A phenylalanine on a surface loop marks one side of this site, which otherwise consists largely of strands mixing hydrophobic and charged side chains. The target is a type II toxin-antitoxin system PemK/MazF family toxin from Sphingomonadales, or possibly one domain of it. The binder, an 86-residue minibinder, meets it mainly through its second helix and third strand. All structures here, and the verdicts on binding drawn from them, are computed rather than measured.

Target sequence: MIDLRRGDVVFYGERGEFTGKLRPGVIVQRESTLADSPSITVCGITSFSMPTHAARVALSPSPENGLEEQSFAMIDKIASISRSRVRRVFGHLNPDEINAIDRALRSWLQL

Starting binder: MIFKVKIKLTYNGKTKEVEKDNVKTLEDFVEAVQKLRSVASDLSEEILEAIARELFFIARRAGGDTFDADFDEDDIDVVVHFEKVE

This is the structural model for those sequences.
């Protein structure tokens, strides 16, 4: 069982046969639920961004977040996946990055 | 590490696949991805290179011997099957 924390940067599999199709993402689910939840809420991460893309939070590469080039959390690409589809934790966001995602989620979801 | 790759692009309802053995570097992988432009000539080389970099990052860091990775943005859908051979 992988210990998961809010702000972990992960590779996760989307729906599909066998191995699933891997993508990078960040866990945005409430920390207190992660130990026991069968579902994990993630936002996708991509290094591909265009000016027309909305709801993106810039993530600069760092050893701590595990990213290797300028990337973006896609706040409009929220997914709920089975815990078993979290394949590997490869980084963790710092508090400023988590706070930026928090603000973007509140704005996107009108909370 | 060395991969065999099968790359499937779906763009504007058209699909093309490319296979390449002996993929060792990002350059090897980008070369294979660029062959997909034959059915997507309005996608620039720069866009396909960016997509290739993202997919190859997954390959280098995900672990495991055989897995798929995907990119799906702006009606560009790329799925790559990676098979680690050494």

Each design is made from the best one so far, called the parent, and compared with it. Target residues are always identified as such; all other residues and positions are the binder's.

## Design 1: position 47

With I to Y at position 47, affinity for the target will probably fall steeply. Both side chains lie against target F48 from the second helix. Elsewhere, D70 loses its backbone hydrogen bond with target L22, and E73 its salt bridge with target R56. The larger ring may shift the binder enough to loosen the third strand. The starting design remains the parent.

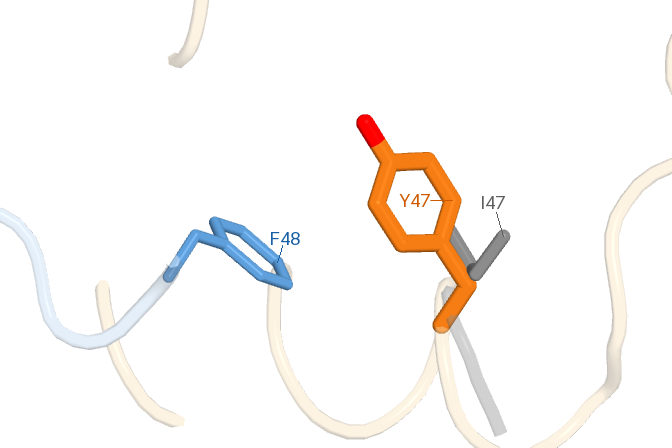
I to Y at position 47 beside target F48, with the old side chain gray, the new one orange and target residues blue, as in all close-ups. These views use one predicted model apiece and draw its polar contacts as dashes; the description keeps to bonds found in a majority of the models.

## Design 2: positions 54, 57, 61 and 71

The predicted affinity conferred by E to Q at position 54, F to Y at 57, R to Y at 61 and F to W at 71 trails the parent's by far. Y61 offers target E68 a hydrogen bond in place of a salt bridge, and W71 leaves target F48 to hydrogen-bond with target T46 and S47. Q54 loses the hydrogen bond to target T46, while Y57 keeps the old ring's neighbours. The new polar contacts apparently fail to compensate, though no single replacement can be blamed.

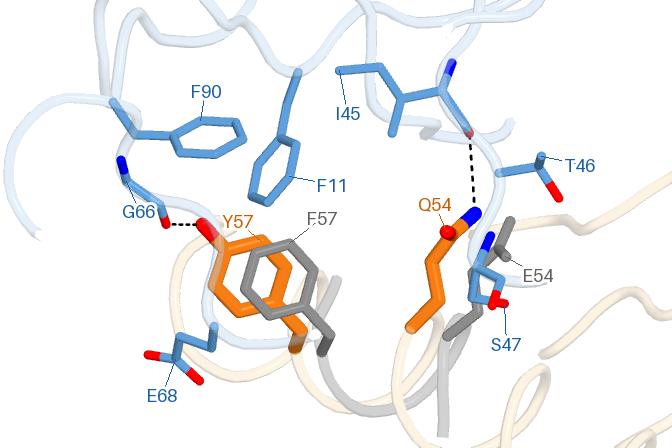
E to Q at position 54 and F to Y at 57, with target F11, T46, S47, E68 and F90.

## Design 3: position 69

Assessed with A to T at position 69, the binder greatly underperforms the parent in prediction. The alanine, in the third strand, only grazes the target, whereas threonine hydrogen-bonds to the backbone of target L22. However, F57 parts from target F11 and F90, and I58 from target L22. A larger side chain here may prise the helix off this hydrophobic patch.

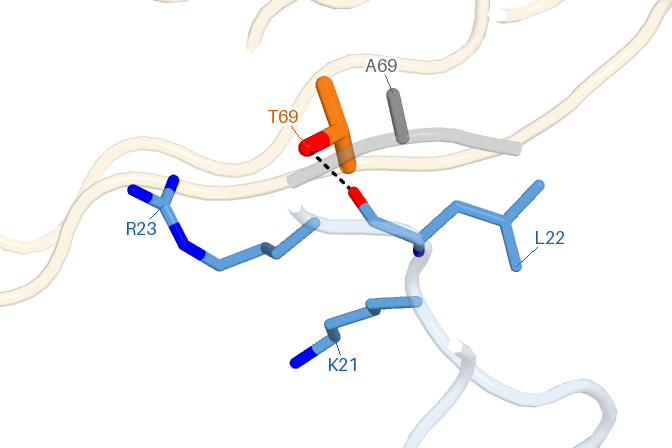
A to T at position 69, with target K21, L22 and R23.

## Design 4: positions 47 and 70

Given I to S at position 47 and D to E at 70, affinity will probably increase. Serine still touches target F48. E70 keeps the backbone hydrogen bond with target L22 and the salt bridge with target R23, and E54 gains a hydrogen bond to target S47. A smaller residue at 47 or a longer acid at 70 may ease the fit, but their effects cannot be separated. This design becomes the parent.

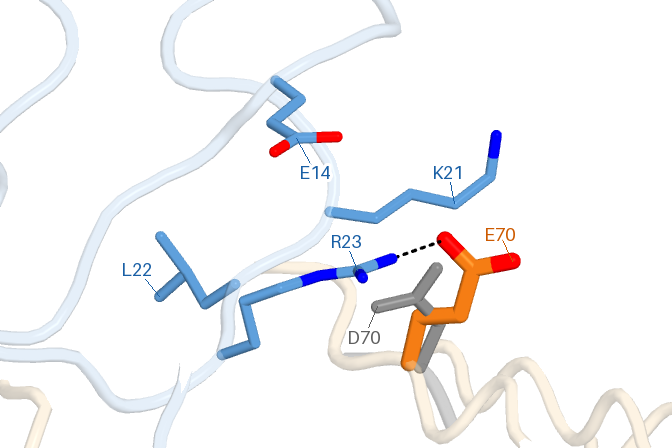
D to E at position 70, with target K21, L22 and R23.

## Design 5: positions 62 and 79

The affinity expected from A to D at position 62 and V to M at 79 falls far short of the parent's. No reliable complex is predicted, so there are no new contacts to inspect. In the parent, A62 lies near target F11 and L22, where a carboxylate could be costly to bury. The replacement of V79, which rests against target K21, may also contribute.

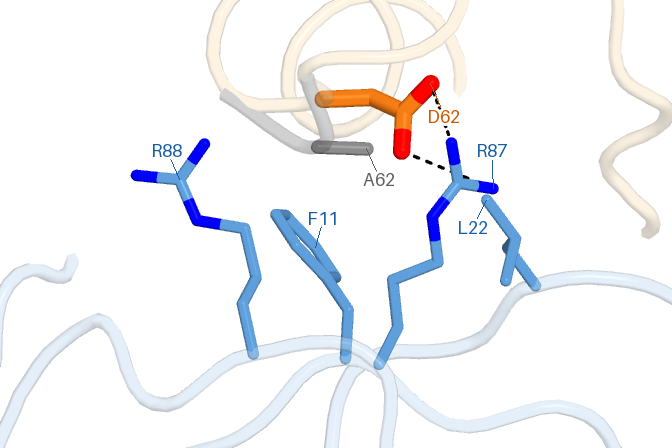
A to D at position 62, with target F11, L22, R87 and R88.

## Design 6: positions 38, 47, 61 and 74

Modelled with S to D at position 38, S to I at 47, R to N at 61 and D to G at 74, the binder does far worse than the parent. Asparagine keeps contact with target F11 but lacks the arginine's salt bridge to target E68 and hydrogen bond to the backbone of target G66. G74 gives up target M50 and H53, I47 still meets target F48, and position 38 stays off the interface. Losing the arginine's reach and charge is a plausible cause, though not an isolated one.

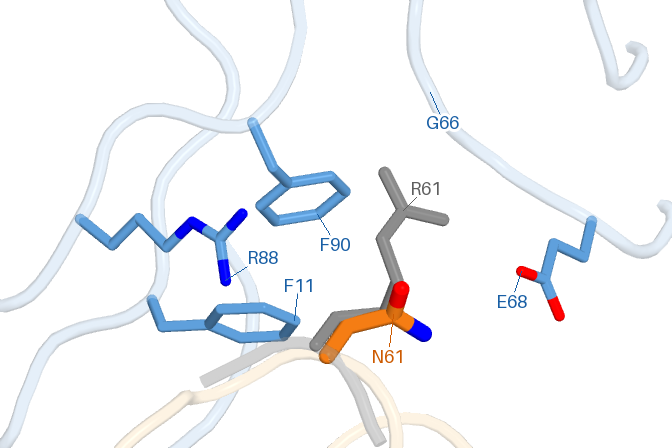
R to N at position 61, with target F11, G66, E68 and R88.

## Design 7: position 74

With D to T at position 74, affinity will probably stay about the same. The aspartate, on a loop, touches target M50 and hydrogen-bonds to target H53. Threonine only brushes target M50, which E73 now contacts. The aspartate's interactions therefore seem dispensable, and the parent is retained.

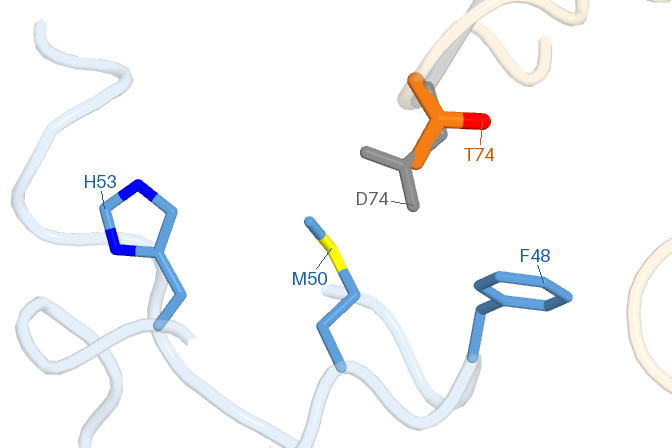
D to T at position 74, with target F48, M50 and H53.

## Design 8: position 73

The predicted affinity conferred by E to Q at position 73 exceeds the parent's. The glutamate forms salt bridges with target R56 and K77. Glutamine gives these up, stays against target M74, and settles on target T46 with a hydrogen bond. A neutral amide is cheaper to desolvate than a carboxylate and can also donate hydrogen bonds, which may suit this spot. The replacement is carried forward.

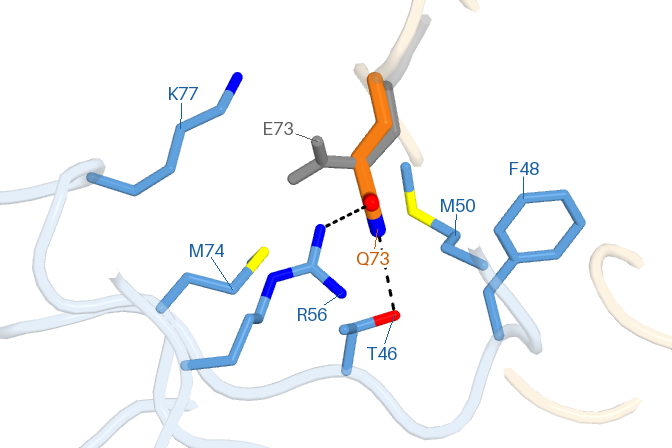
E to Q at position 73, with target T46, R56, M74 and K77.

## Design 9: positions 57, 67, 68 and 74

Assessed with F to L at position 57, F to E at 67, D to N at 68 and D to N at 74, the binder is predicted to underperform the parent badly. L57 and N68 preserve their predecessors' contacts, and position 74 remains marginal. E67 trades contact with target L22 for a salt bridge with target R87, and I58 loses target P24. Thinner hydrophobic packing may explain this combined result.

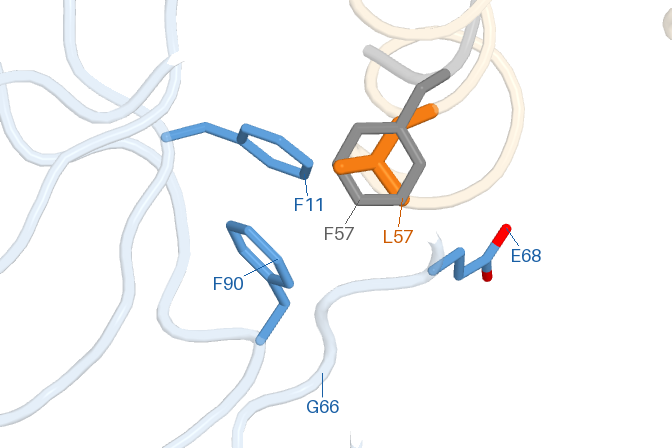
F to L at position 57, with target F11, E68 and F90.

## Design 10: positions 47 and 67

Following S to Y at position 47 and F to Y at 67, affinity will probably drop sharply. The tyrosines keep the existing contacts with target F48 and L22, respectively, and E70 merely loses its packing against target R23. These contacts do not explain so large a fall, although tyrosine at 47 also fares poorly on its own in design 1.

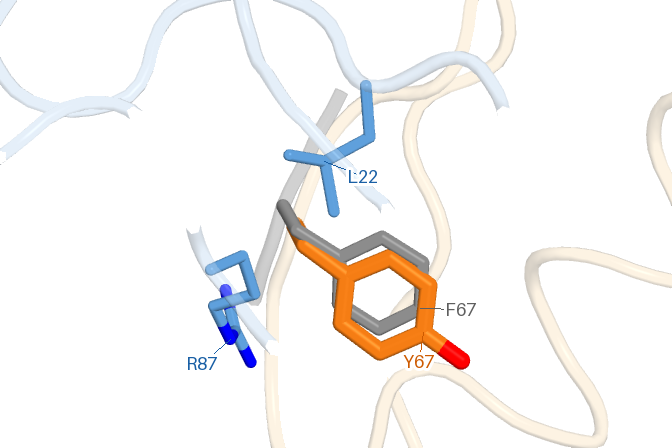
F to Y at position 67, with target L22 and R87.

## Design 11: position 50

The computed affinity conferred by A to W at position 50 trails the parent's. The alanine sits on the second helix, just within reach of target F48. Tryptophan lies against target E69 instead, and a charged side chain is probably a poor partner for so large a hydrophobic ring.

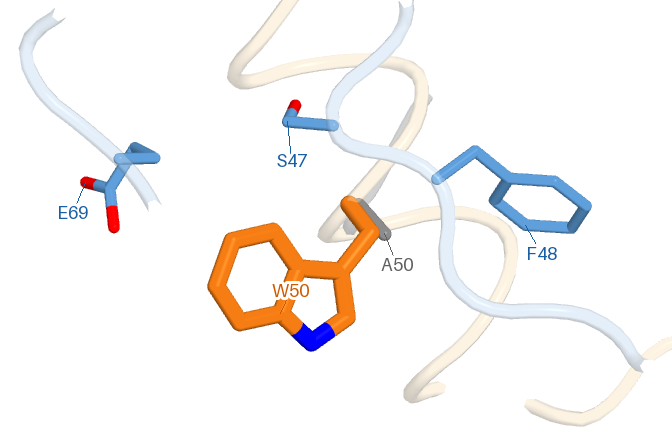
A to W at position 50, with target S47, F48 and E69.

## Design 12: positions 62, 64, 66 and 74

Modelled with A to L at position 62, G to E at 64, T to V at 66 and D to G at 74, the binder outperforms the parent. Leucine reaches target F11 and L22, which alanine only skims, and its backbone hydrogen-bonds to target R88. From a loop, E64 forms a salt bridge with target R87. Neither V66 nor G74 makes a lasting contact. Fuller packing and the new charge pair are the likely contributors, though neither is tested alone. All four replacements pass into the new parent.

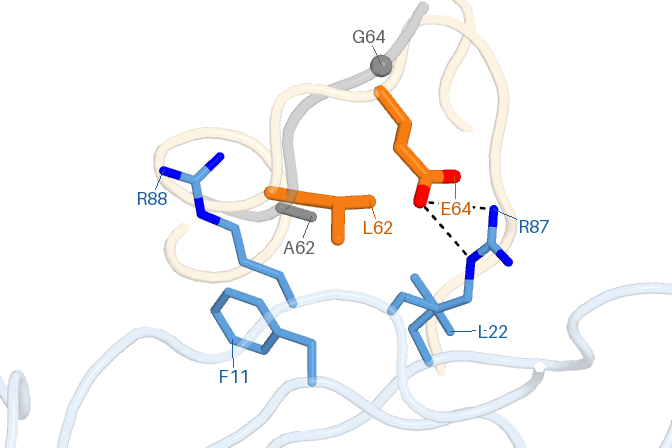
A to L at position 62 and G to E at 64, with target F11, L22, R87 and R88.

## Design 13: positions 58 and 64

With I to L at position 58 and E to Q at 64, affinity will probably decrease. Leucine holds on to target F11, L22 and R23 but misses target P24, and neutral Q64 loses the salt bridge with target R87. Both replacements roughly conserve size, so the branching at 58, the charge at 64, or both appear to matter.

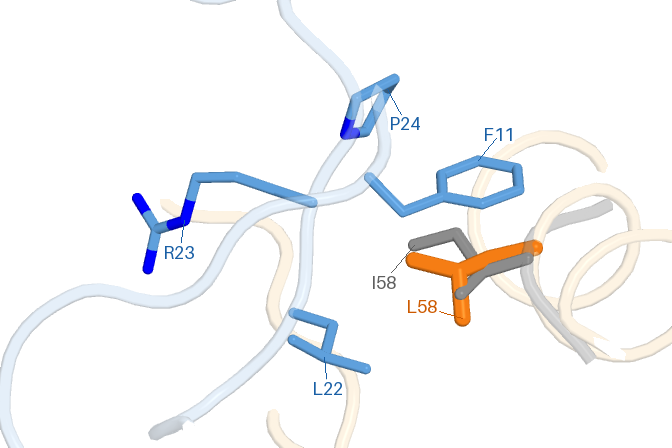
I to L at position 58, with target F11, L22, R23 and P24.

## Design 14: positions 54, 57, 58 and 69

The affinity predicted for E to F at position 54, F to I at 57, I to V at 58 and A to Q at 69 lies far below the parent's. The binder finds no dependable placement. Phenylalanine cannot reproduce the hydrogen bonds of E54 to target T46 and S47, and smaller residues at 57 and 58 would cover less of the patch around target F11. Q69 adds bulk nearby, and any of these could contribute.

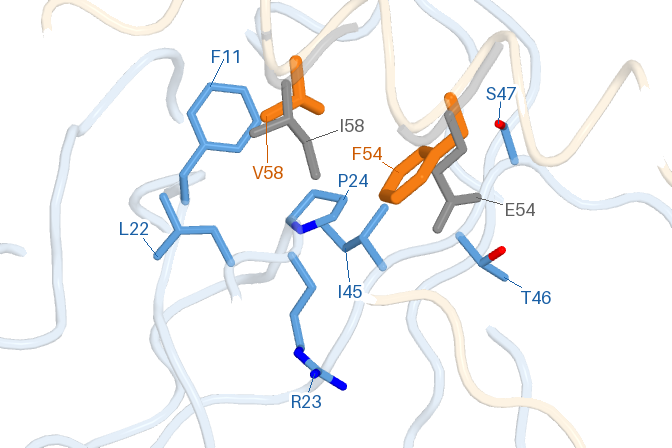
E to F at position 54 and I to V at 58, laid onto the parent's pose, with target F11, L22, P24, T46 and S47.

## Design 15: position 57

Assessed with F to P at position 57, the binder underperforms the parent in prediction. The phenylalanine lies against target F11, E68 and F90, whereas proline makes only glancing contact. I58 also loses target R23 and P24, and L62 its backbone hydrogen bond to target R88. Proline lacks the amide hydrogen that a helix needs, so local distortion may compound the loss of the ring.

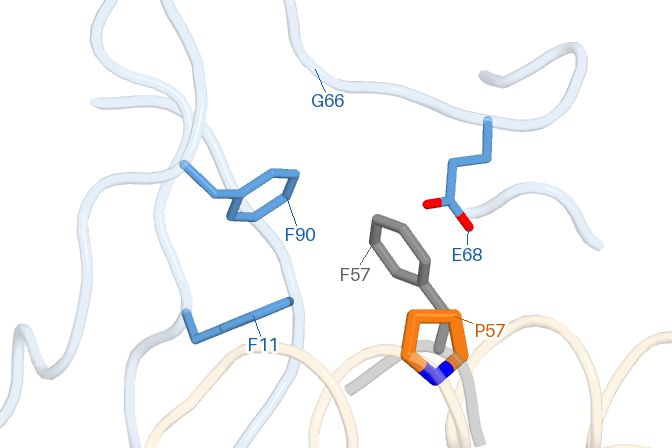
F to P at position 57, with target F11, E68 and F90.

## Design 16: positions 51, 64, 68 and 73

Given I to A at position 51, E to Y at 64, D to L at 68 and Q to H at 73, affinity will probably fall a long way. The modelled complex is too uncertain to read. In the parent these positions meet target F48, R87, K21 and T46, respectively, and D68 also pairs with the backbone of target L22. The cost may thus be spread across the interface.

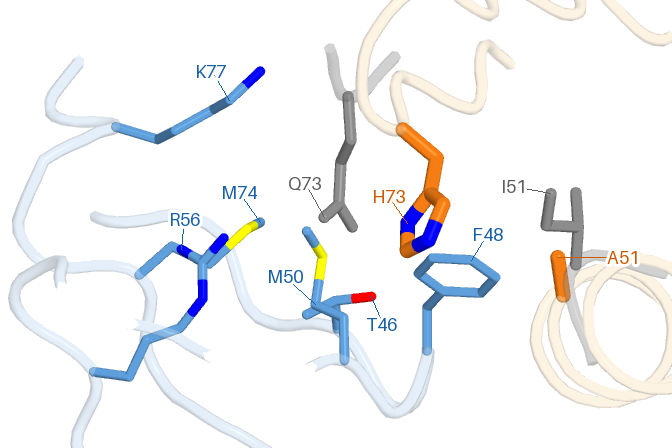
Q to H at position 73 and I to A at 51, laid onto the parent's pose, with target T46, F48 and M74.

## Design 17: positions 47, 60, 71 and 73

The expected affinity conferred by S to A at position 47, R to V at 60, F to N at 71 and Q to R at 73 trails the parent's. A47, N71 and the unchanged I51 all lose target F48, though R73 now touches it. Position 73 and E54 each lose a hydrogen bond to target T46, and V60 cannot keep the salt bridge with target E68. Together, these changes suggest a looser hold around target T46 and F48.

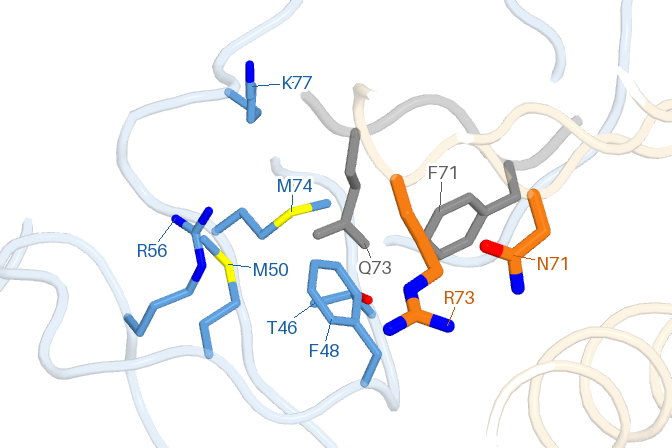
Q to R at position 73 and F to N at 71, with target T46, F48, R56 and K77.

## Design 18: positions 53, 54, 68 and 69

Modelled with R to H at position 53, E to Y at 54, D to H at 68 and A to H at 69, the binder does much worse than the parent. No trustworthy binding arrangement emerges. Histidine is shorter than arginine and mostly neutral, so it is unlikely to preserve the salt bridge with target E69. Rings at 54 and 69 may also crowd the interface, but the cause is unresolved.

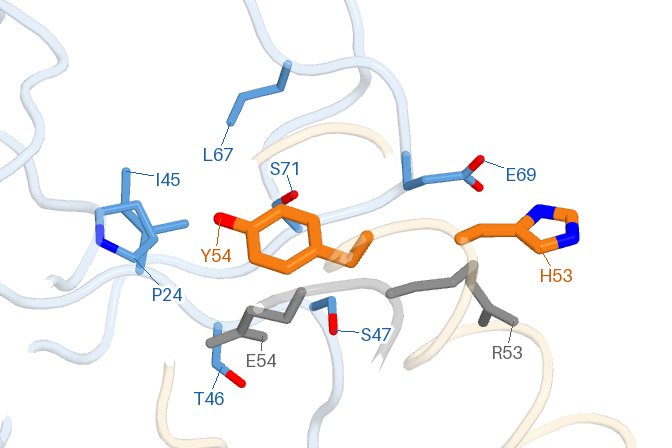
E to Y at position 54 and R to H at 53, laid onto the parent's pose, with target T46, S47 and E69.

## Design 19: positions 58, 69, 70 and 73

With I to N at position 58, A to F at 69, E to F at 70 and Q to S at 73, affinity will probably decline steeply. F69 presses against target F11, L22 and R23, while N58 retains only target F11, and F57 loses target F11 and F90. As in design 3, a larger residue at 69 may displace the helix. F70 also forfeits the salt bridges with target R15 and R23, and S73 loses target T46.

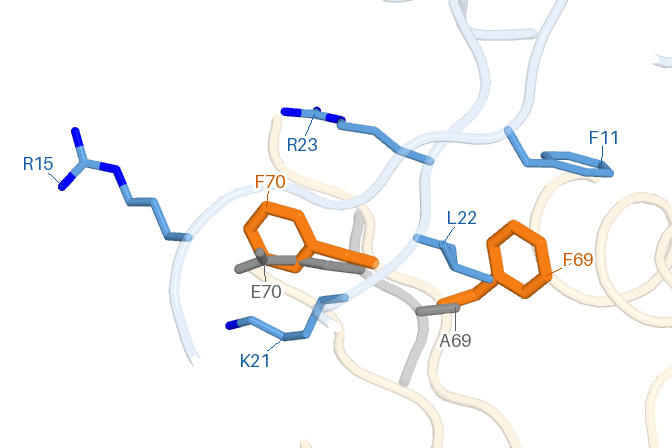
E to F at position 70 and A to F at 69, with target F11, R15, K21, L22 and R23.

## What the target wants

Design 12 is the best overall, with a confidently modelled interface and a predicted affinity far above the starting binder's. It carries S47, L62, E64, V66, E70, Q73 and G74.

Final binder: MIFKVKIKLTYNGKTKEVEKDNVKTLEDFVEAVQKLRSVASDLSEESLEAIARELFFIARRLGEDVFDAEFDQGDIDVVVHFEKVE

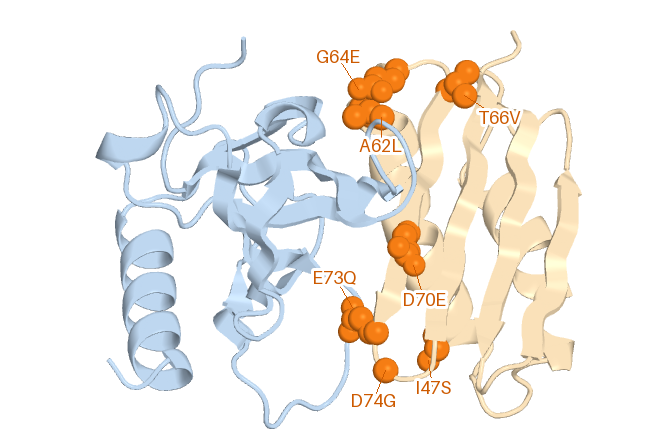
The final complex, with the target pale blue, the binder pale orange and side chains that differ from the start shown as orange spheres.

The predictions favor hydrophobic cover of the patch formed by target F11, L22, P24 and F90, supplied by F57, I58, L62 and F67. Beside it, the backbones of D68 and E70 pair with target L22. Target F48 is met by I51 and F71, together with the small S47 and A50.

Around this core, the favored design matches the target's charges. R53 faces target E69, R60 and R61 face target E68, E64 faces target R87, and E70 faces target R15 and R23. Target T46 takes hydrogen bonds from E54 and Q73, and the latter shows that a neutral amide can be preferred to a salt-bridging acid. Position 74 appears tolerant.

Single replacements argue against tyrosine at 47, tryptophan at 50, proline at 57 and threonine at 69, where every design with a residue larger than alanine fares much worse in prediction. Less certainly, since the evidence comes from combined replacements, the predictions favor keeping E54, I58 and R61 and avoiding an acid at 62.